The target was a bacterial DUF2958 domain-containing protein.

Target sequence: MSHLATPEFKKLFENYPFYSQEGNKDPVVVVKLFDTYGSATWYLTEYSEVENNAFGYVTGLSHDEWGYVSLTELESIMLAPQVPRIERDMYFESVKFSELKLKKAC

Starting minibinder sequence: QARLGGEPESPEEMKRILRAGLAKYFAHRILALKKERGEGASLEELMALLDRDPRLRDYLKDPELRRAIAEYARERARAIGVKGLDNQ

The two are predicted to dock like this:
Amino acid sequence: MSHLATPEFKKLFENYPFYSQEGNKDPVVVVKLFDTYGSATWYLTEYSEVENNAFGYVTGLSHDEWGYVSLTELESIMLAPQVPRIERDMYFESVKFSELKLKKAC
Amino acid sequence: QARLGGEPESPEEMKRILRAGLAKYFAHRILALKKERGEGASLEELMALLDRDPRLRDYLKDPELRRAIAEYARERARAIGVKGLDNQ
Repeated sequence: MSHLATPEFKKLFENYPFYSQEGNKDPVVVVKLFDTYGSATWYLTEYSEVENNAFGYVTGLSHDEWGYVSLTELESIMLAPQVPRIERDMYFESVKFSELKLKKAC
Repeated sequence: QARLGGEPESPEEMKRILRAGLAKYFAHRILALKKERGEGASLEELMALLDRDPRLRDYLKDPELRRAIAEYARERARAIGVKGLDNQ
């Protein structure tokens, strides 16, 4: 059920509540989520347990952009019965956003 | 949020994308189990753990999916420096 916003996930964000990295031109990316069916990737920098919401940079959709995303909504998306579609990269280690070297192919 | 990823051109493409997604899912489950069990856990042992889950076992009856899972897991492990997913 809560396979993304686990106790470990929440602990990773203990020093990164909403607005904690506001004004930081090169914020720390704490968690990476990815779509197993499509190409979307979420690089999350802040999290609020109250609303179960995160802030981060989303790639692999029509536009790469910063925004908020609901962990409750992401957790509800299923690839198949019993198989969630959105997963957390368990080997991702926090890095500064600039170190990801994100850019479009064109 | 997932709109672009959900528009296959044909039923065959839809099945291909679904199988690829399932392989990714199971491979990441293997890698998460590997992290939990440590360097001693082999790919065969980790696959066996997945086989014991009644929610998942019907998916794992497909030998092509099992092959794809193993290939994806080994390739991903090499890319991120995870040791010990060699055949044993």

All structures and outcomes described here were predicted by computation, and none was measured in an experiment.

## Variant 1: Lys35Tyr

The replacement Lys35Tyr, in helix 1 of the binder, was predicted to bind far more weakly than the starting design, which remained the reference. Lys35 had hydrogen-bonded to the backbone of target Met90, lain against target Tyr91 and formed a backbone hydrogen bond with it. The variant could not be placed reliably on the target, which suggested that a rigid ring was a poor substitute for the flexible, amine-tipped chain.

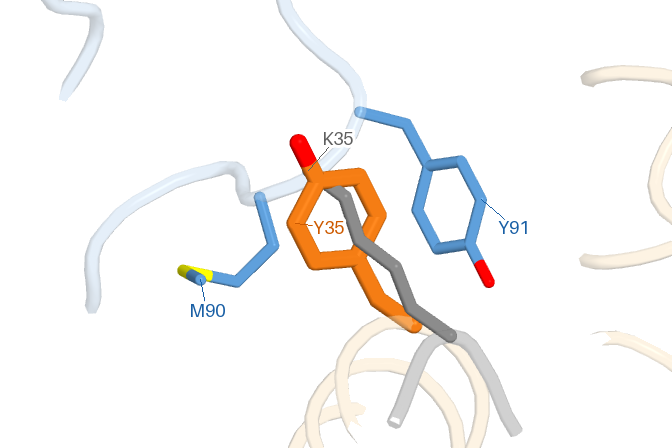
Lys35Tyr is shown beside target Met90 and Tyr91, with the old side chain in gray, the new one in orange and target residues in blue. In every panel, a dashed line is a polar contact in that particular model; the discussion ignores those that don't recur across predictions.

## Variant 2: Gly5Tyr

Gly5Tyr, in the binder's N-terminal loop, left predicted affinity about the same and was not kept. The glycine had only grazed target Tyr37, Gly38 and Arg85, and the tyrosine formed no lasting contact. The added ring apparently found no surface to settle on.

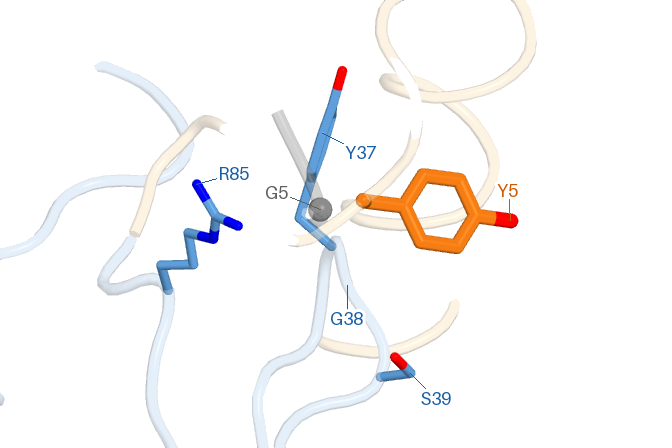
Gly5Tyr is shown with target Tyr37, Gly38, Ser39 and Arg85.

## Variant 3: Leu31Ile

With Leu31Ile in helix 1, the binder was far less likely to bind, by the model, and the reference stood. Leu31 had rested against target Tyr91 and made a backbone hydrogen bond to it, whereas the variant had no dependable binding geometry. Isoleucine matches leucine in size but branches closer to the backbone, so the fit against the target ring probably depended on shape as well as hydrophobicity.

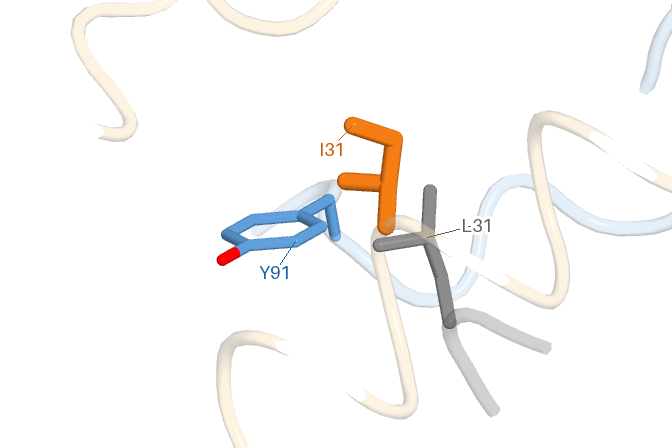
Leu31Ile is shown with target Tyr91.

## Variant 4: His28Asn

His28Asn, in helix 1, was predicted to bind more tightly and became the reference. The histidine had packed against target Phe34. Asparagine preserved that contact and added hydrogen bonds to target Glu87 and the backbone of target Arg88. Its short amide, which can both donate and accept hydrogen bonds, seemed well matched to the polar groups of this target strand.

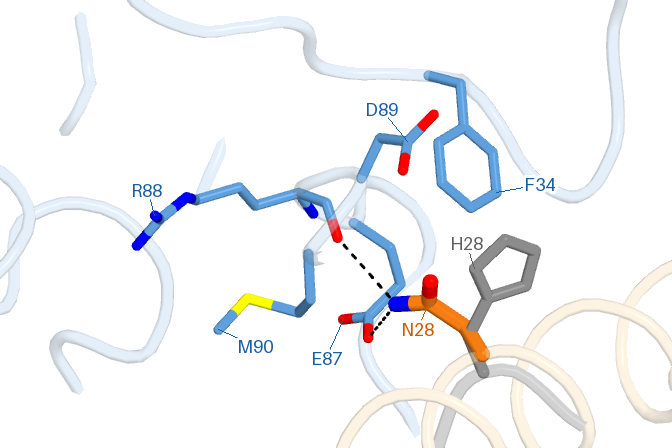
His28Asn is shown with target Phe34, Glu87, Arg88, Asp89 and Met90.

## Variant 5: Lys35Glu

Lys35Glu, in helix 1, was strongly disfavored by the calculation and was discarded. Glutamate only brushed target Met90 and Tyr91, without the lysine's hydrogen bonds or close packing. Elsewhere, binder Asn28 lost its contact with target Phe34, while binder Arg29 gained a salt bridge to target Glu87. A carboxylate cannot donate a hydrogen bond to a backbone carbonyl, and together with the tyrosine result this suggested a need for lysine's reach and terminal amine.

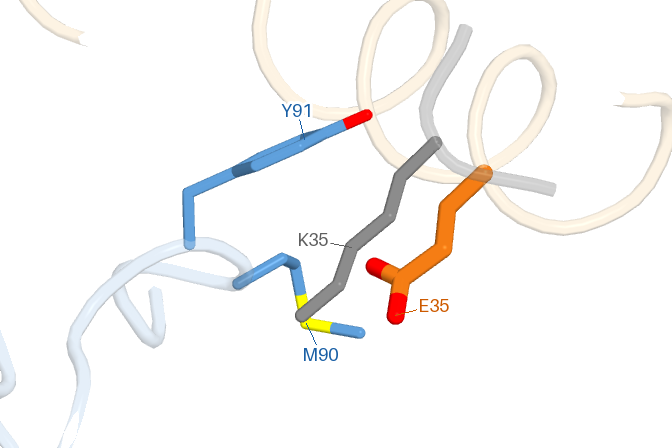
Lys35Glu is shown with target Met90 and Tyr91.

## Variant 6: Met14Phe

The calculation was indifferent to Met14Phe, early in helix 1, and methionine was retained. Met14 had made only glancing contact with target Tyr37, whereas phenylalanine packed against it. Pairing aromatic rings can be favorable, but the closer contact brought no evident benefit here.

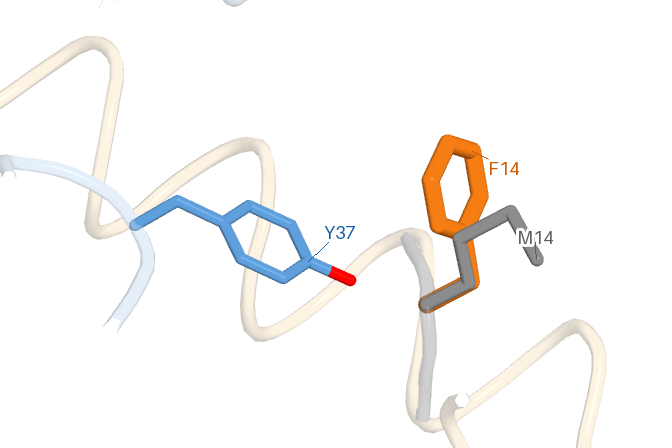
Met14Phe is shown with target Tyr37.

## Variant 7: Tyr59Gln

Predicted affinity was far lower for Tyr59Gln, in helix 3, so the reference was unchanged. Tyr59 had lain against Ala80 and Val83 in a target loop and hydrogen-bonded to the backbone of target Pro81. With glutamine, the model found no trustworthy arrangement of the complex. Glutamine can form hydrogen bonds, but it probably lacked the length and broad nonpolar face needed to hold this loop.

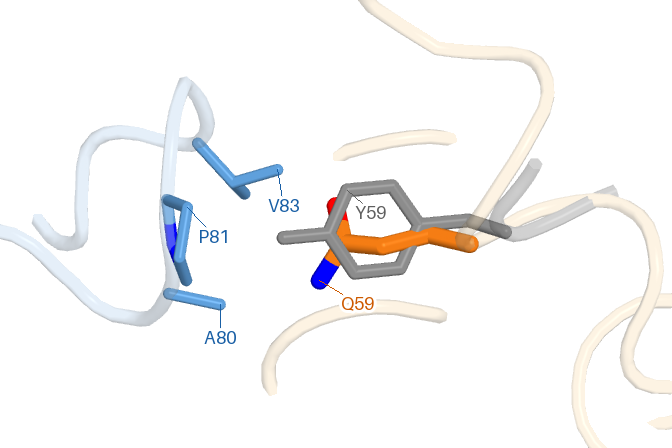
Tyr59Gln is shown with target Ala80, Pro81 and Val83, the variant being superimposed on the earlier design's pose.

## Variant 8: Ala2Arg

Ala2Arg, in the N-terminal loop, was about as likely to bind as the reference, by the model, and was not adopted. Neither alanine nor arginine engaged the target consistently, so the new positive charge appeared to have no partner.

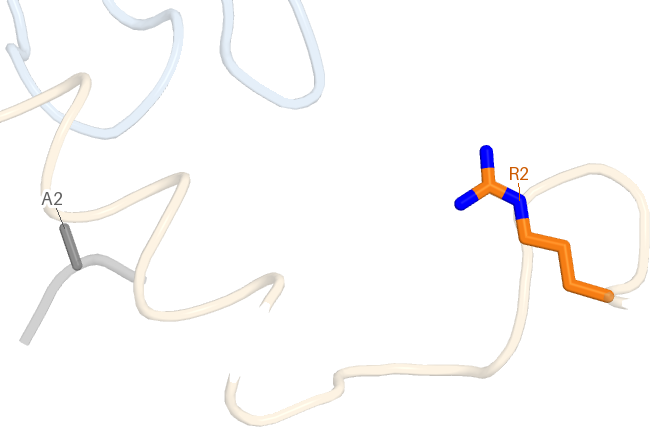
Ala2Arg is shown with the old binder superimposed on the new pose and no target residue near enough to draw.

## Variant 9: Gly21Ala

Gly21Ala, in helix 1, made no appreciable difference to predicted affinity, and glycine stayed. Where glycine had skimmed target Thr36 and Leu79, alanine packed against both and against target Tyr37. However, binder Leu4 lost its packing against target Trp42 and Ile77. The local gain from the methyl group may have been offset by this loss in the binder's loop.

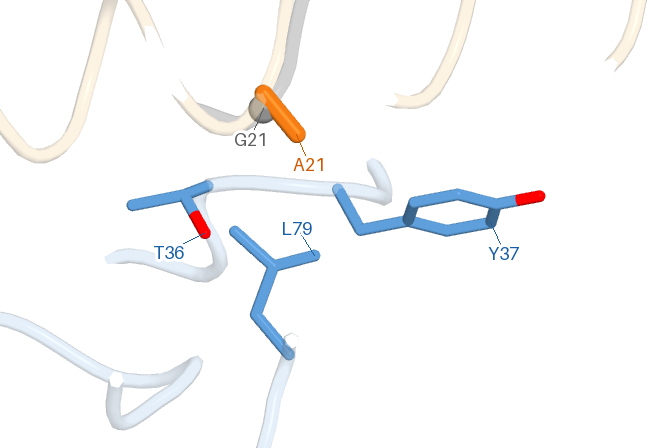
Gly21Ala is shown with target Thr36, Tyr37 and Leu79.

## Variant 10: Ile17Met

Ile17Met, in helix 1, was favored by the calculation and joined His28Asn in the reference. Both isoleucine and methionine packed against target Tyr37, so the contacts alone did not explain the gain. The unbranched, sulfur-containing chain may have adapted more readily to the aromatic ring.

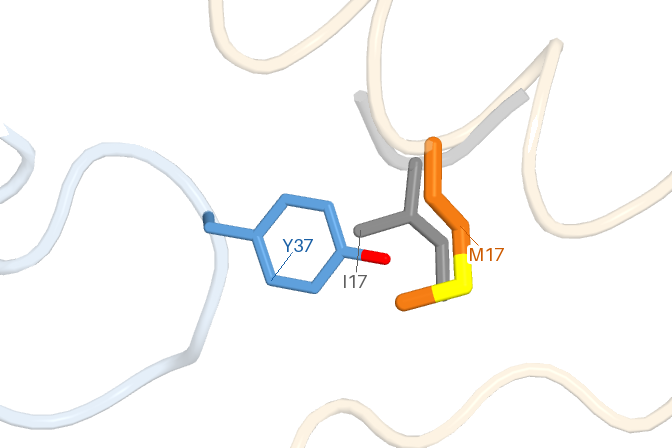
Ile17Met is shown with target Tyr37.

## Variant 11: Asn28Arg

The binder carrying Asn28Arg in helix 1 was predicted to bind much more weakly, and asparagine was kept. Arginine lay against target Glu87 but gave up the packing against target Phe34 and the hydrogen bonds to Glu87 and the target Arg88 backbone. No salt bridge appeared, despite the opposite charges. This position seemed to reward a compact, accurately placed polar group over a long cationic one.

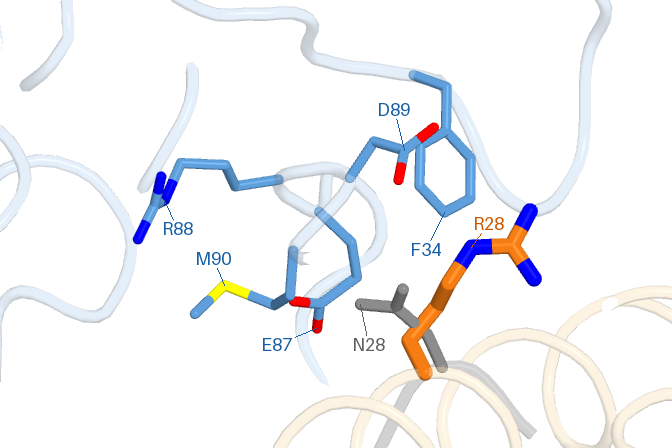
Asn28Arg is shown with target Phe34, Glu87, Arg88, Asp89 and Met90.

## Variant 12: Met14Trp

Predicted affinity was essentially unchanged by Met14Trp, in helix 1, which was not carried forward. Like methionine, tryptophan scarcely reached target Tyr37. Since phenylalanine had also been neutral, binder position 14 appeared to be a peripheral site that tolerated aromatic bulk without profiting from it.

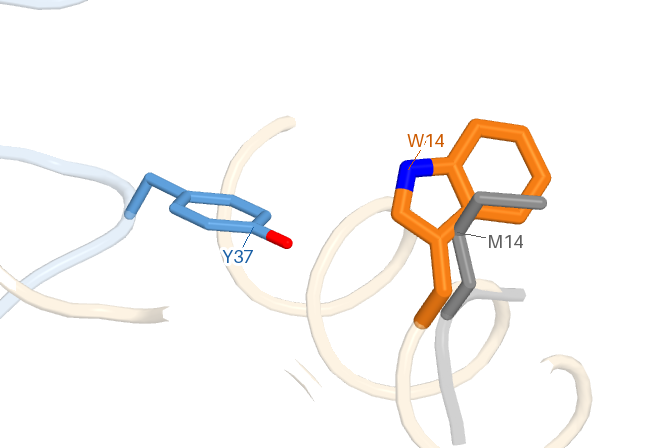
Met14Trp is shown with target Tyr37.

## Variant 13: Tyr25Leu

Tyr25Leu, in helix 1, lowered predicted affinity and was set aside. Tyrosine had packed against target Val83, Pro84 and Glu87. Leucine kept Val83 and Glu87 and reached target Thr36 and Leu79, but lost Pro84.

Other contacts shifted too. Binder Lys24 and Arg29 gained packing against target Phe34 and Glu87, respectively, while binder Gly5 lost its backbone hydrogen bond to target Arg85 and binder Leu22 lost contact with target Val83. A flat ring may have seated the helix against the target loop better than a branched aliphatic chain did.

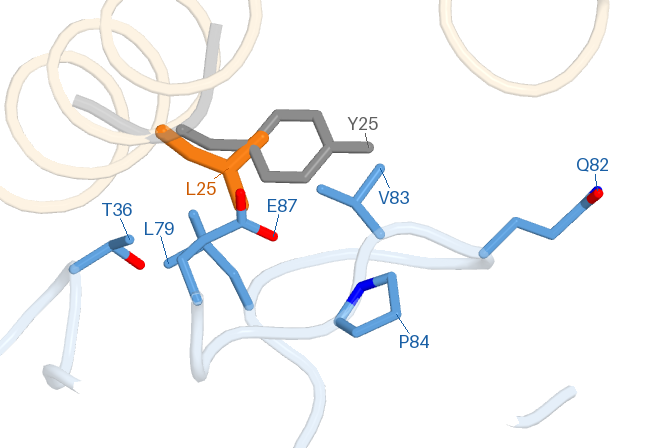
Tyr25Leu is shown with target Thr36, Leu79, Gln82, Val83, Pro84 and Glu87.

## Variant 14: Tyr25Phe

Tyr25Phe, at the same helix 1 position, raised predicted affinity and was added to the reference. Phenylalanine met the same target residues as tyrosine, namely Val83, Pro84 and Glu87, so no new contact accounted for the result. The tyrosine hydroxyl had shown no hydrogen bond to the target, and removing it may have avoided the cost of burying a polar group while preserving the ring that leucine lacked.

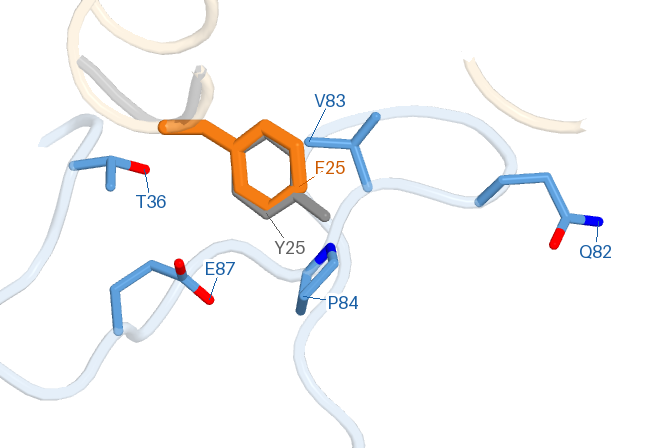
Tyr25Phe is shown with target Thr36, Gln82, Val83, Pro84 and Glu87.

## Variant 15: Ala2Gly

Ala2Gly, in the N-terminal loop, was neither favored nor disfavored by the calculation, and alanine remained. Neither residue had a persistent contact with the target. As with arginine earlier, the result suggested that binder position 2 lay outside the interface.

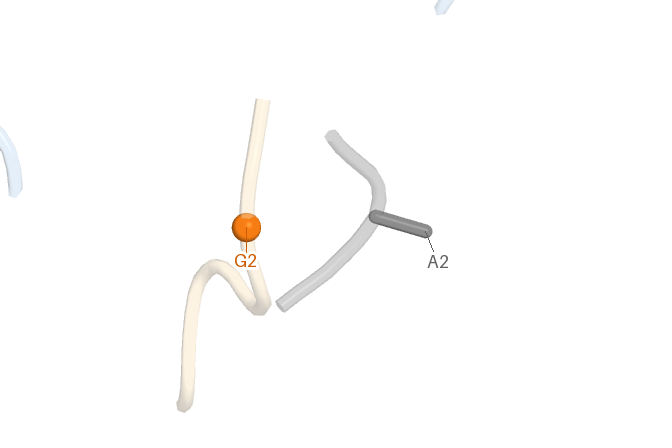
Ala2Gly is shown with the old binder overlaid on the new pose and no target residue within drawing range.

## Variant 16: Arg3Leu

Arg3Leu, in the same loop, was predicted to bind about as tightly as the reference and was not retained. Both side chains made only marginal contact with target Leu61. Exchanging a charge for a hydrophobic group probably mattered little at such a loosely engaged site.

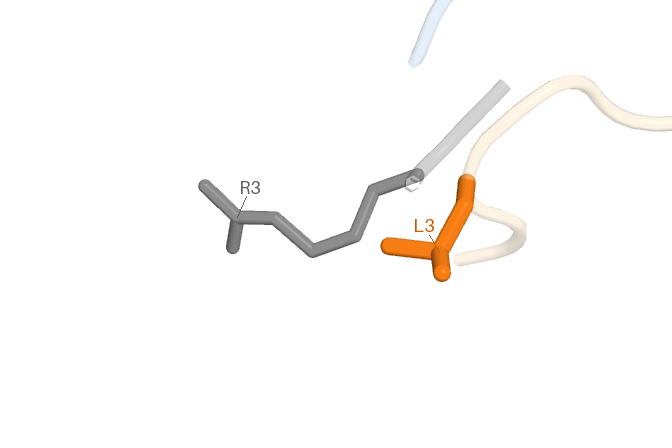
Arg3Leu is shown with no target residue close enough to be drawn.

## Variant 17: Gly5Met

By the model, Gly5Met in the N-terminal loop left the likelihood of binding about the same, and the reference stood. In that reference, Gly5 formed a backbone hydrogen bond to target Arg85, whereas methionine held no stable contact. The bond therefore seemed to contribute little, and neither large side chain tried here found a partner.

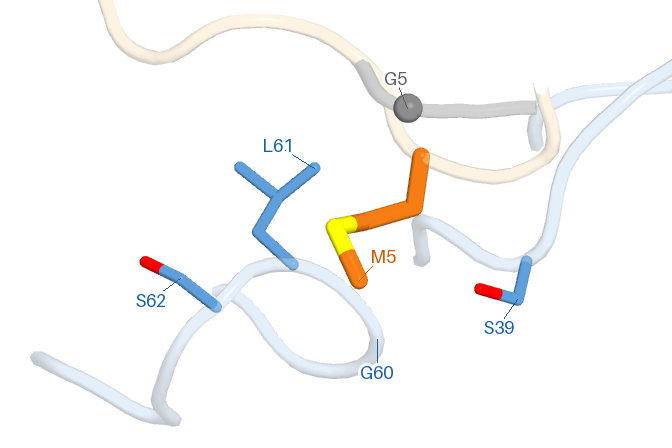
Gly5Met is shown with target Ser39, Gly60, Leu61 and Ser62.

## Final design and target preferences

The best design was variant 14, which combined Ile17Met, Tyr25Phe and His28Asn. It was predicted to bind far more tightly than the starting design, and its interface was modelled with confidence.

Final sequence: QARLGGEPESPEEMKRMLRAGLAKFFANRILALKKERGEGASLEELMALLDRDPRLRDYLKDPELRRAIAEYARERARAIGVKGLDNQ

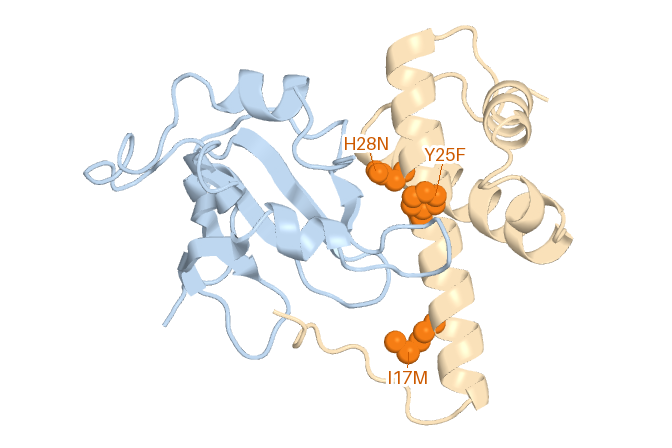
The whole final complex is shown with the target in pale blue, the binder in pale orange and side chains that differ from the start as orange spheres.

The predictions favored an interface carried mainly by binder helix 1. They preferred flexible methionine at position 17, against target Tyr37, and an aromatic ring without a hydroxyl at position 25, against target Val83, Pro84 and Glu87. At position 28 they favored a short amide that hydrogen-bonded to target Glu87 and the Arg88 backbone while touching target Phe34. They also favored keeping binder Leu31 against target Tyr91, binder Lys35 against target Met90 and Tyr91, and binder Tyr59 of helix 3 against the target loop from Ala80 to Val83.

Further modelled contacts included binder Leu18 and Leu22 against target Leu79, and salt bridges from binder Arg29 and Arg76 to target Glu87 and Asp89, respectively. These positions were not varied, so their importance remained untested.

The binder replacements to avoid, according to the calculation, were leucine at position 25 and, much more strongly, arginine at 28, isoleucine at 31, tyrosine or glutamate at 35, and glutamine at 59. Those tried at positions 2, 3, 5, 14 and 21 made little difference. Overall, the predictions favored refining shape and hydrogen bonding at positions already in contact with the target over adding bulk or charge at the margins.